A binder at this site on a cyanobacterial 4'-phosphopantetheinyl transferase superfamily protein has to cover hydrophobic side chains interspersed with charges of both signs, across several helices and an acidic loop. The binder here is a nanobody, numbered sequentially along its chain. All structures and binding effects are model predictions, not experimental findings.

Target sequence: MFQDSVARTKIKGVGVDIASISRIAQLIKNYDRETLTTVFTAGELDYCSSASDLELAYTLCFAIKESVGKALATGLVDIDWHEIEAELNNDRPKICLHGKAHVREQKLGIKKWLVNWWEWECYVLVHVLAV

Starting nanobody: QVQLVESGGGLVQAGGSLRLSCAASERTLGGYIMGWFRQAPGKEREFVAAINLLSGRTDYADSVKGRFTISRDNNKNTISLQMNSLKPEDTAVYYCAAALLGAAFSDEKKIAHWGQGTQVTVSS

Structure prediction before any mutation:
């Protein structure tokens, strides 16, 4: 049972995604920068390309974007994916929305994002809650 | 250079079905989201359906959900649109389209490549 303080928090959305590290590694190797910038922000590209495990970092960013897109309860085709930004410079990722994604966030009354993620062999699982 | 070629359009009675196909001239390795737009006489071109070639995820316009199904052929560089329970309101020129992977496909300004279109006519 939830405690009273937790029971008053309204969940505005939930998203889950599993991403293959090897598939994302192929994406970053096989496609030009123009394509990659439709998916990733400049900040994400800077961080991930200099990360010690860059393939894992890109995969986490990708899975976060998929998960957030699902939690916004709108078609993923309605926003540009770089409008969902993951900041990975801390122990827990932080999510910042821009453009149409931010407008949707405001309309839904979302105040913050709770992010959990796990690595299992060659996969990344992401779970996000919009509150 | 990606070239898109539609086929499968035609005349059909209301309540009937059609299957459209779109072949891309070059193999796509998951770098595109592909799908369909349509333009009815006197109306603006509108999004119909999309499939992300990396993830296989699909999306549909509300007006066609439950009636249309977009799919891809893993062995060929082709996507298909199965259109069931057709209505006269579905009469339009249907265009195959492709956008870079992360682009907002429902915004036609984000489309990088267009097909020439195929006519679908649904008679009452």
């Amino acid at each position: 049972m939830f405690q009273d303080s937790v029971a008053r928090t309204k969940i505005k959305g939930v998203g889950v995604d599993i991403a293959s590290i090897s598939r994302i590694a192929q994406l970053i190797k096989n496609y030009d920068r123009e394509t990659l910038t439709t998916v990733f922000t400049a900040g994400e590209l800077d961080y991930c390309s200099s990360a010690s495990d860059l393939e894992l970092a890109y995969t986490l960013c990708f899975a976060i974007k998929e998960s957030v897109g699902k939690a916004l309860a709108t078609g993923l085709v309605d926003i540009d994916w770089h409008e969902i930004e993951a900041e990975l410079n801390n122990d827990r990722p932080k999510i910042c929305l821009h453009g149409k994604a931010h407008v949707r966030e405001q309309k839904l009354g979302i105040k913050k994002w709770l992010v959990n993620w796990w690595e299992w062999e060659c996969y990344v699982l992401v779970h996000v809650l919009a509150v | 250079q990606v070239q898109l070629v539609e086929s499968g359009g035609g005349l059909v009675q209301a309540g009937g079905s059609l299957r459209l196909s779109c072949a891309a001239s070059e193999r796509t390795l998951g770098g595109y989201i592909m799908g369909w737009f349509r333009q009815a006489p006197g109306k603006e071109r509108e999004f119909v359906a999309a499939i992300n070639l990396l993830s296989g995820r699909t999306d549909y316009a509300d007006s066609v959900k439950g009636r249309f199904t977009i799919s891809r052929d893993n062995n060929k560089n082709t996507i298909s649109l199965q259109m069931n329970s057709l209505k006269p309101e579905d009469t339009a020129v249907y265009y195959c389209a492709a956008a870079l992977l992360g682009a907002a496909f429902s915004d036609e300004k984000k489309i990088a490549h267009w097909g020439q279109g195929t006519q679908v006519t649904v008679s009452s």

At the start, CDR1 meets target Y31, CDR2 reaches target F62 and E66, and CDR3 follows the target loop from V77 to W81. Mutations are always in the nanobody, and each mutant is built on and compared with the current lead, initially the starting design.

The first mutant is A104→S + D107→N in CDR3. A104 packs against target D78, I79 and D80 and hydrogen-bonds to D80 through its backbone, while D107 has no steady contact. Computed binding goes down sharply, and no reliable pose emerges. A hydroxyl may suit the alanine's niche poorly, but either mutation could be responsible.

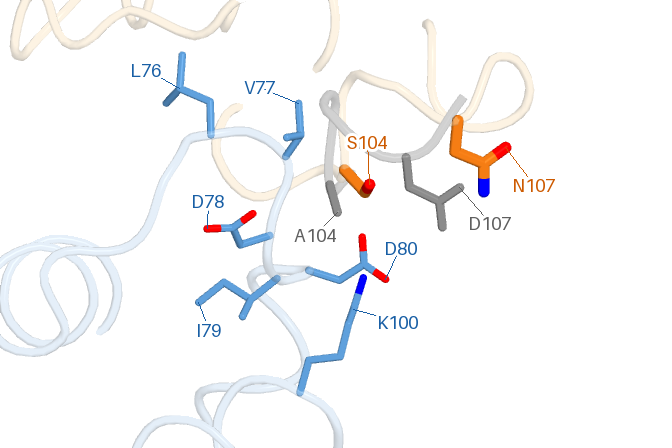
A104→S + D107→N near target D78, I79 and D80, with old side chains in gray, new ones in orange and target residues in blue. These views use one predicted model apiece and draw its polar contacts as dashes; a bond that most other predictions lack is treated as absent in the text.

F105→W enlarges a CDR3 residue that rests on target V77 and shares a backbone hydrogen bond with it. The mutant scores far below the current lead. The model cannot place it with confidence, perhaps because the indole disturbs that backbone pairing.

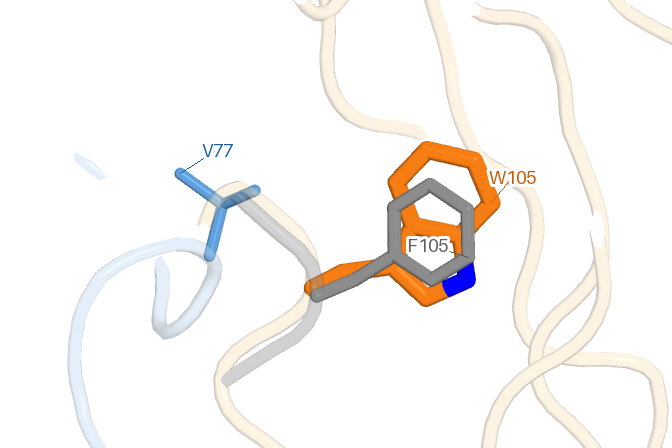
F105→W beside target V77.

A104→K puts a long, positive side chain where alanine meets target D78, I79 and D80. Computed binding drops steeply, with no dependable pose. Although the neighbors are acidic, space probably matters more than charge here.

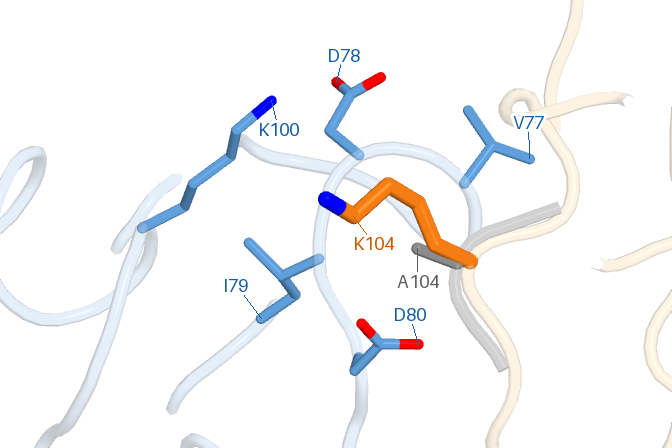
A104→K with target V77 through D80.

L101→Y + A104→I changes the same alanine along with the CDR3 leucine that packs against target L27 and V39. This pair scores far below the current lead and has no settled placement. Both replacements are bulkier, so crowding at either position is plausible.

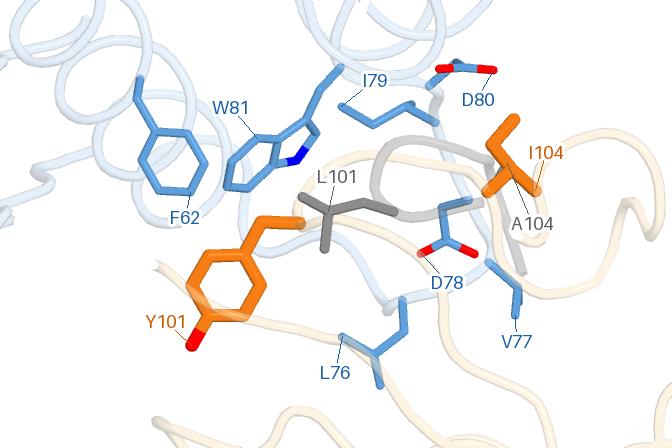
L101→Y + A104→I with target F62, I79 and W81.

G30→I + G102→E replaces two glycines. G30 in CDR1 grazes target Y31, and the backbone of G102 in CDR3 hydrogen-bonds to target T38 and W81. Computed binding goes down heavily, leaving the pose uncertain. Either new side chain could obstruct the fit, and the pair cannot show which.

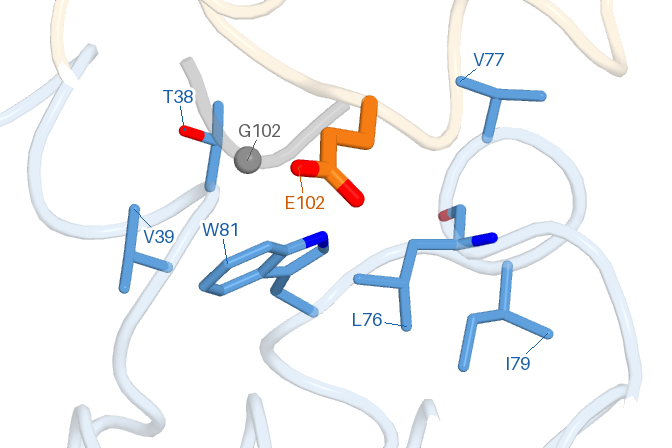
G102→E laid onto the earlier design's pose, near target T38, V39 and W81.

L101→A + A103→H trims the leucine lying on target L27 and V39 and enlarges an alanine that brushes target T38, I79 and D80. The result is a large fall in computed binding, without a trustworthy pose. Lost hydrophobic packing is a reasonable guess, though the histidine may contribute.

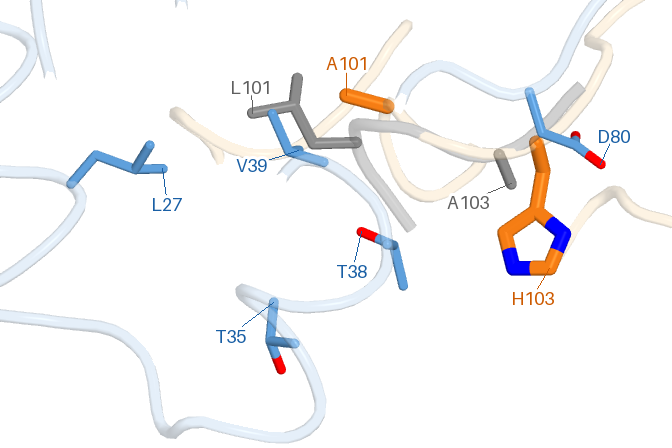
L101→A + A103→H with target L27, T38, V39 and D80.

G30→I now appears alone, replacing the glycine that skims target Y31. Computed binding goes up, and this becomes the current lead. The isoleucine packs against target R23 and Q26, probably using the nonpolar stems of these polar residues. The backbone hydrogen bond to target T38 moves from binder G102 to L101. The result also points to G102→E as the liability in the earlier pair.

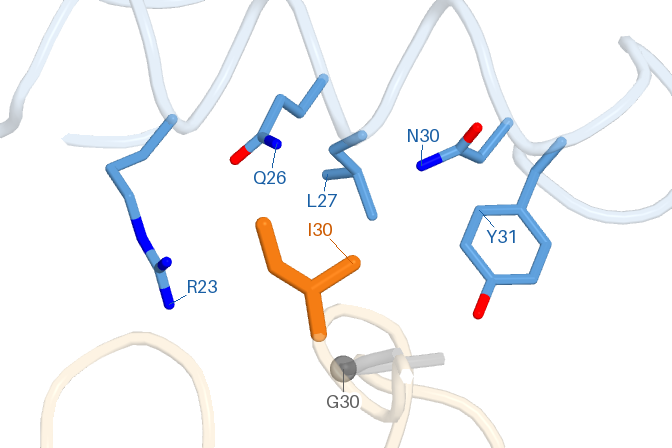
G30→I with target R23, Q26 and Y31.

A103→K lengthens a residue in faint contact with target T38, L76, I79 and D80. It scores below the current lead. The lysine packs on target T38 but gains no salt bridge to D80. Binder L100 and S106 lose some packing and binder R72 approaches the like-charged target R23, which may explain the decline.

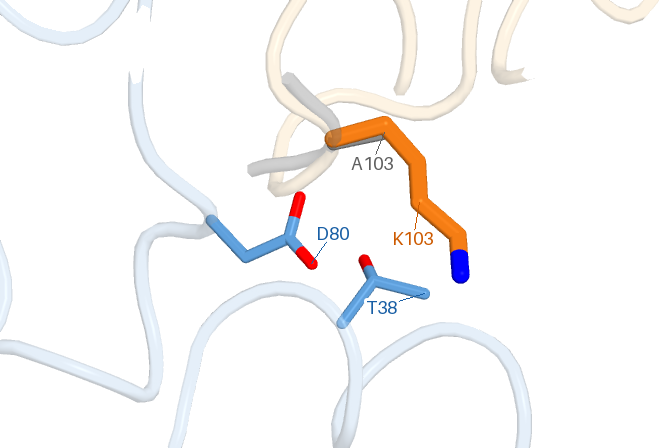
A103→K with target T38 and D80.

L53→W + A103→R changes that alanine again, together with a CDR2 leucine at the fringe of target R23. The mutant scores above the current lead and replaces it. The tryptophan still only grazes target R23, while the arginine packs on target T38 and binder R72 nears target R23, much as with lysine. Binder L54 gains packing against target I24 and L27, which may be the benefit, but neither mutation can be credited separately.

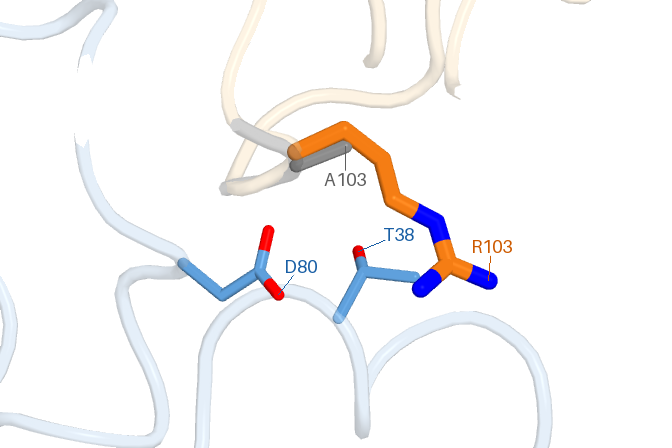
A103→R with target T38 and D80.

G102→Y adds a ring to the glycine whose backbone pairs with target W81. Computed binding goes far down, and the complex has no convincing pose. Such close backbone contact probably leaves little room for a side chain.

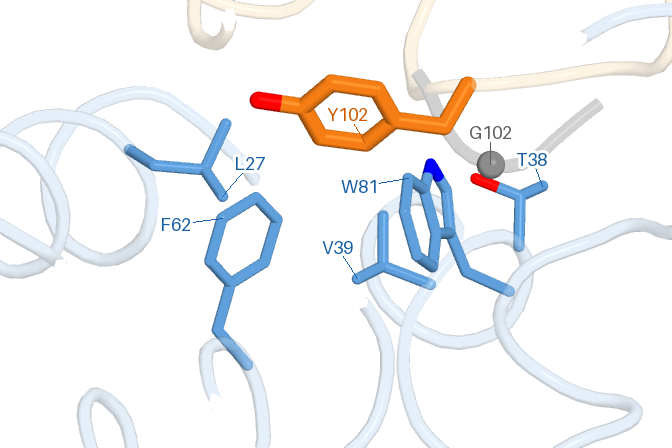
G102→Y among target T38, V39, F62 and W81.

L54→K introduces a charge at the CDR2 leucine nestled against target R23, I24, L27 and F62. This scores well below the current lead, a large loss. In a shifted pose, the lysine forms a salt bridge with target D17, while binder I30 and G31 lose their contacts. One ion pair apparently cannot replace the hydrophobic fit.

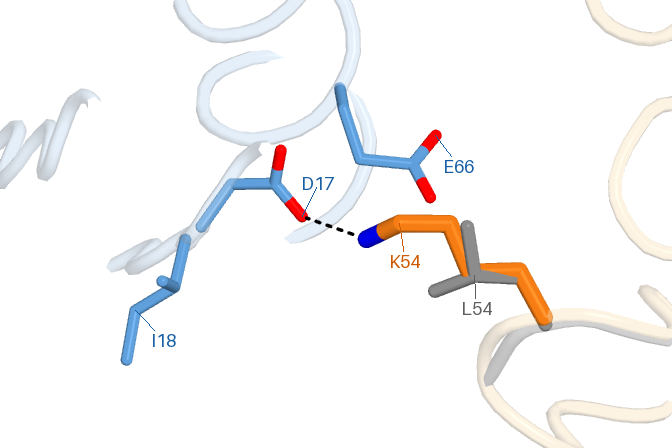
L54→K near target D17, I18 and E66, with the old binder laid onto the new pose.

A50→K + L54→T shortens the same leucine and charges a CDR2 alanine that lightly touches target V77. Computed binding falls steeply, and no pose is well supported. Threonine probably covers the leucine's patch poorly, although the lysine could also interfere.

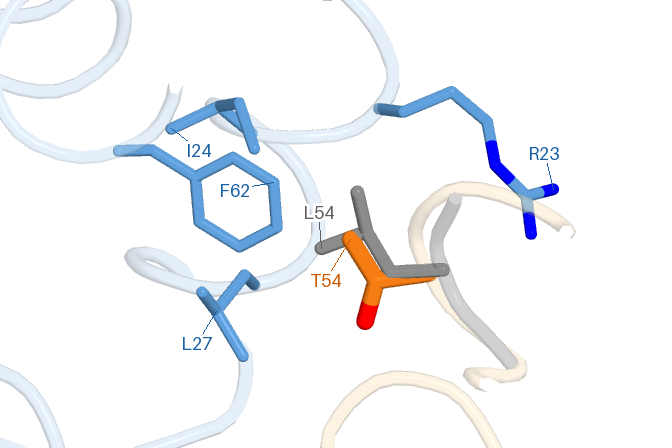
L54→T with target R23, I24, L27 and F62.

N52→V replaces a CDR2 asparagine that only skirts target F62, E66 and W81. Computed binding goes up, so the mutation is carried forward. Valine packs against target W81, where a compact nonpolar group likely suits the indole better than an amide does. The gain comes despite binder F105 losing its packing on target V77 and binder S106 losing a hydrogen bond to target D78.

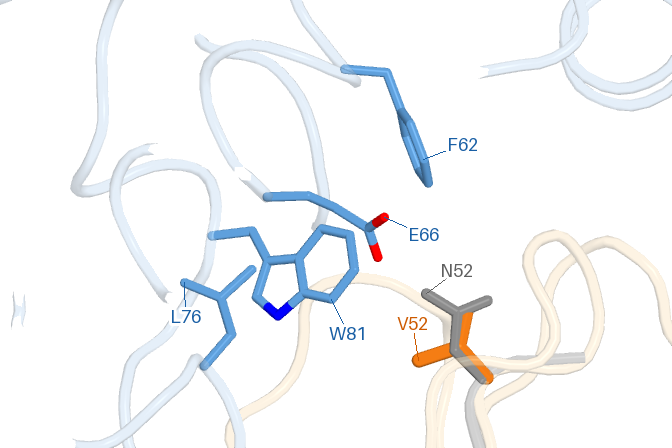
N52→V with target F62, E66 and W81.

V52→I + G102→M enlarges two residues that meet target W81, one by packing and the other through its backbone. The mutant scores far below the current lead. Isoleucine adds contact with target L76, and methionine packs on target T38, V39 and W81. However, the backbone bond to target W81 disappears and binder L101 leaves target L27. Methionine is the likelier culprit given the other replacements of G102, though it is not tested alone.

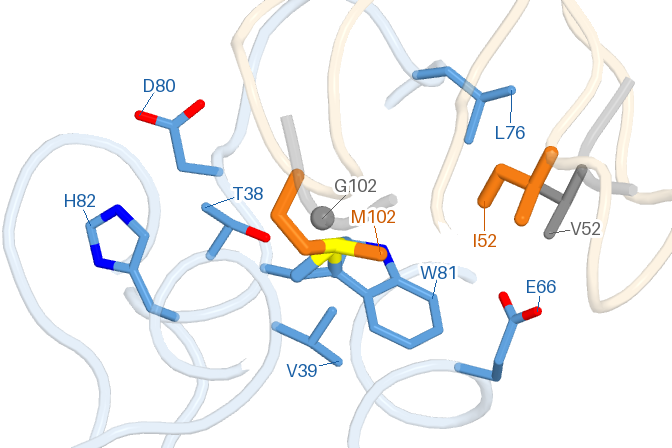
V52→I + G102→M with target T38, V39, L76 and W81.

I111→V shortens a CDR3 residue with no steady target contact. Computed binding is essentially unchanged, and the current lead stays. Valine makes no lasting contact either, and binder S106 regains its hydrogen bond to target D78 without evident benefit.

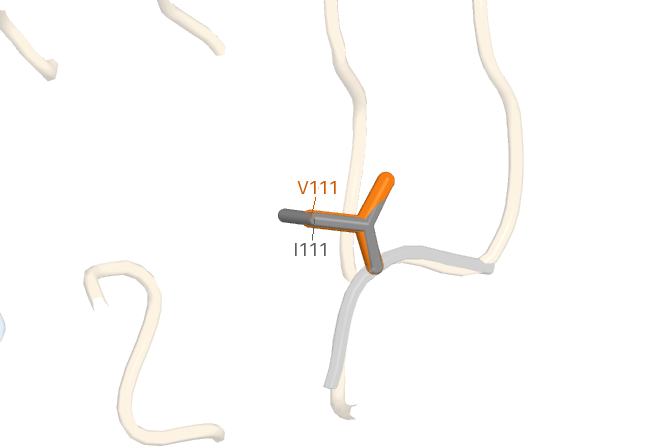
I111→V, with no target residue close enough to be drawn.

M34→L + R57→Y pairs a CDR1 residue that has no steady contact with a CDR2 arginine lying against target E66 and the like-charged K70. It scores above the current lead, and both mutations are kept. Tyrosine packs on target E66, K70 and L76, and binder D59 regains a hydrogen bond to the target L76 backbone. Relief of repulsion is a plausible reason, although L34, still without steady contact, could help indirectly.

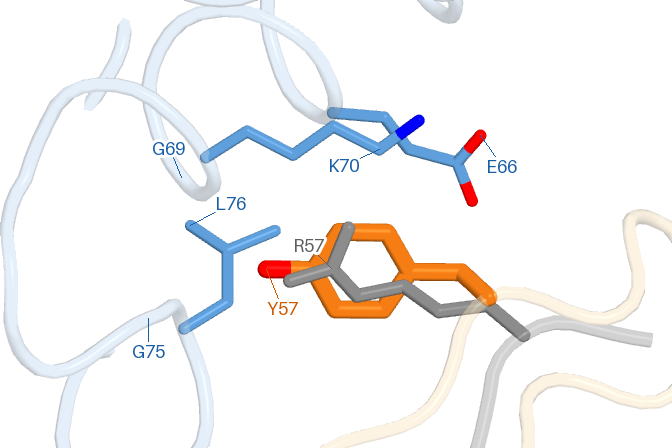
R57→Y with target E66, K70 and L76.

S55→A + S106→K removes two hydroxyls. S55 in CDR2 packs on target F62 and hydrogen-bonds to E66, while S106 in CDR3 packs on target V77 and makes two hydrogen bonds to its backbone. Computed binding goes down by a wide margin. Lysine keeps the backbone pairing and gains a salt bridge to target D78, but alanine hardly reaches target E66. Both hydroxyl bonds are gone, and either loss may outweigh the new ion pair.

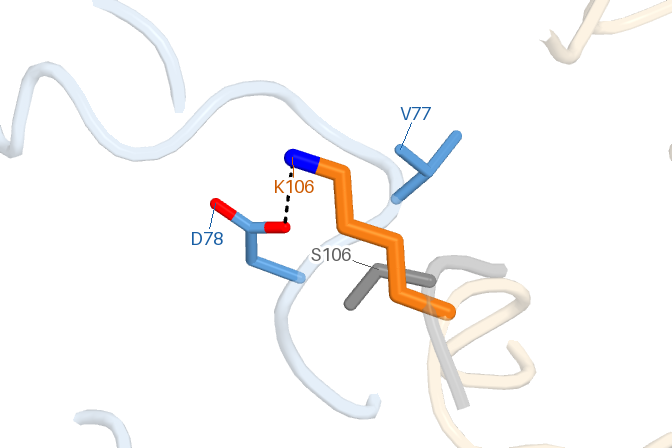
S106→K with target V77 and D78.

The best design carries G30→I + M34→L + N52→V + L53→W + R57→Y + A103→R. Its computed binding is far above that of the start, with a confidently modelled interface.

Final nanobody: QVQLVESGGGLVQAGGSLRLSCAASERTLIGYILGWFRQAPGKEREFVAAIVWLSGYTDYADSVKGRFTISRDNNKNTISLQMNSLKPEDTAVYYCAAALLGRAFSDEKKIAHWGQGTQVTVSS

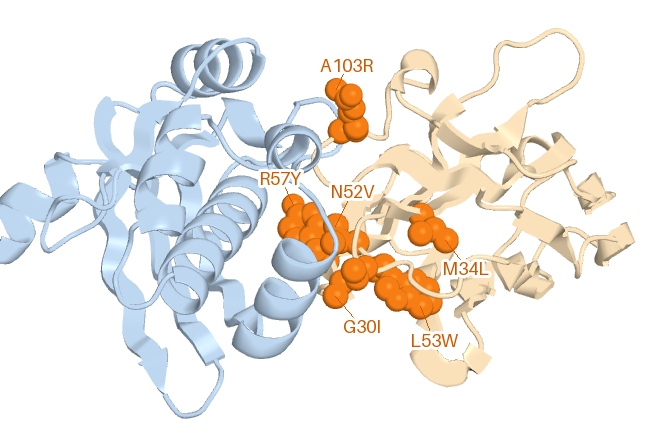
The final complex, with the target in pale blue, the binder in pale orange and side chains that differ from the start as orange spheres.

For this target, the predictions favor a CDR3 that lies close along the V77 to W81 loop and holds it through backbone hydrogen bonds. On the binder, that means keeping G102, a small A104 and F105, with K110 pairing with target D80. Binder L54 and L101 cover the hydrophobic patch around target L27 and F62, while I30 on target R23 and Q26 and V52 on target W81 add aliphatic packing. A neutral aromatic at binder 57 appears to suit target K70 and L76, and the hydroxyls of binder S55 and S106 seem worth preserving, though these rest on paired mutations. The predictions disfavor side chains at binder 102, extra bulk at 104 or 105, and charge at 54. Neither mutant whose added lysine forms a salt bridge comes out ahead, which argues against trading packing or hydrogen bonds for an ion pair.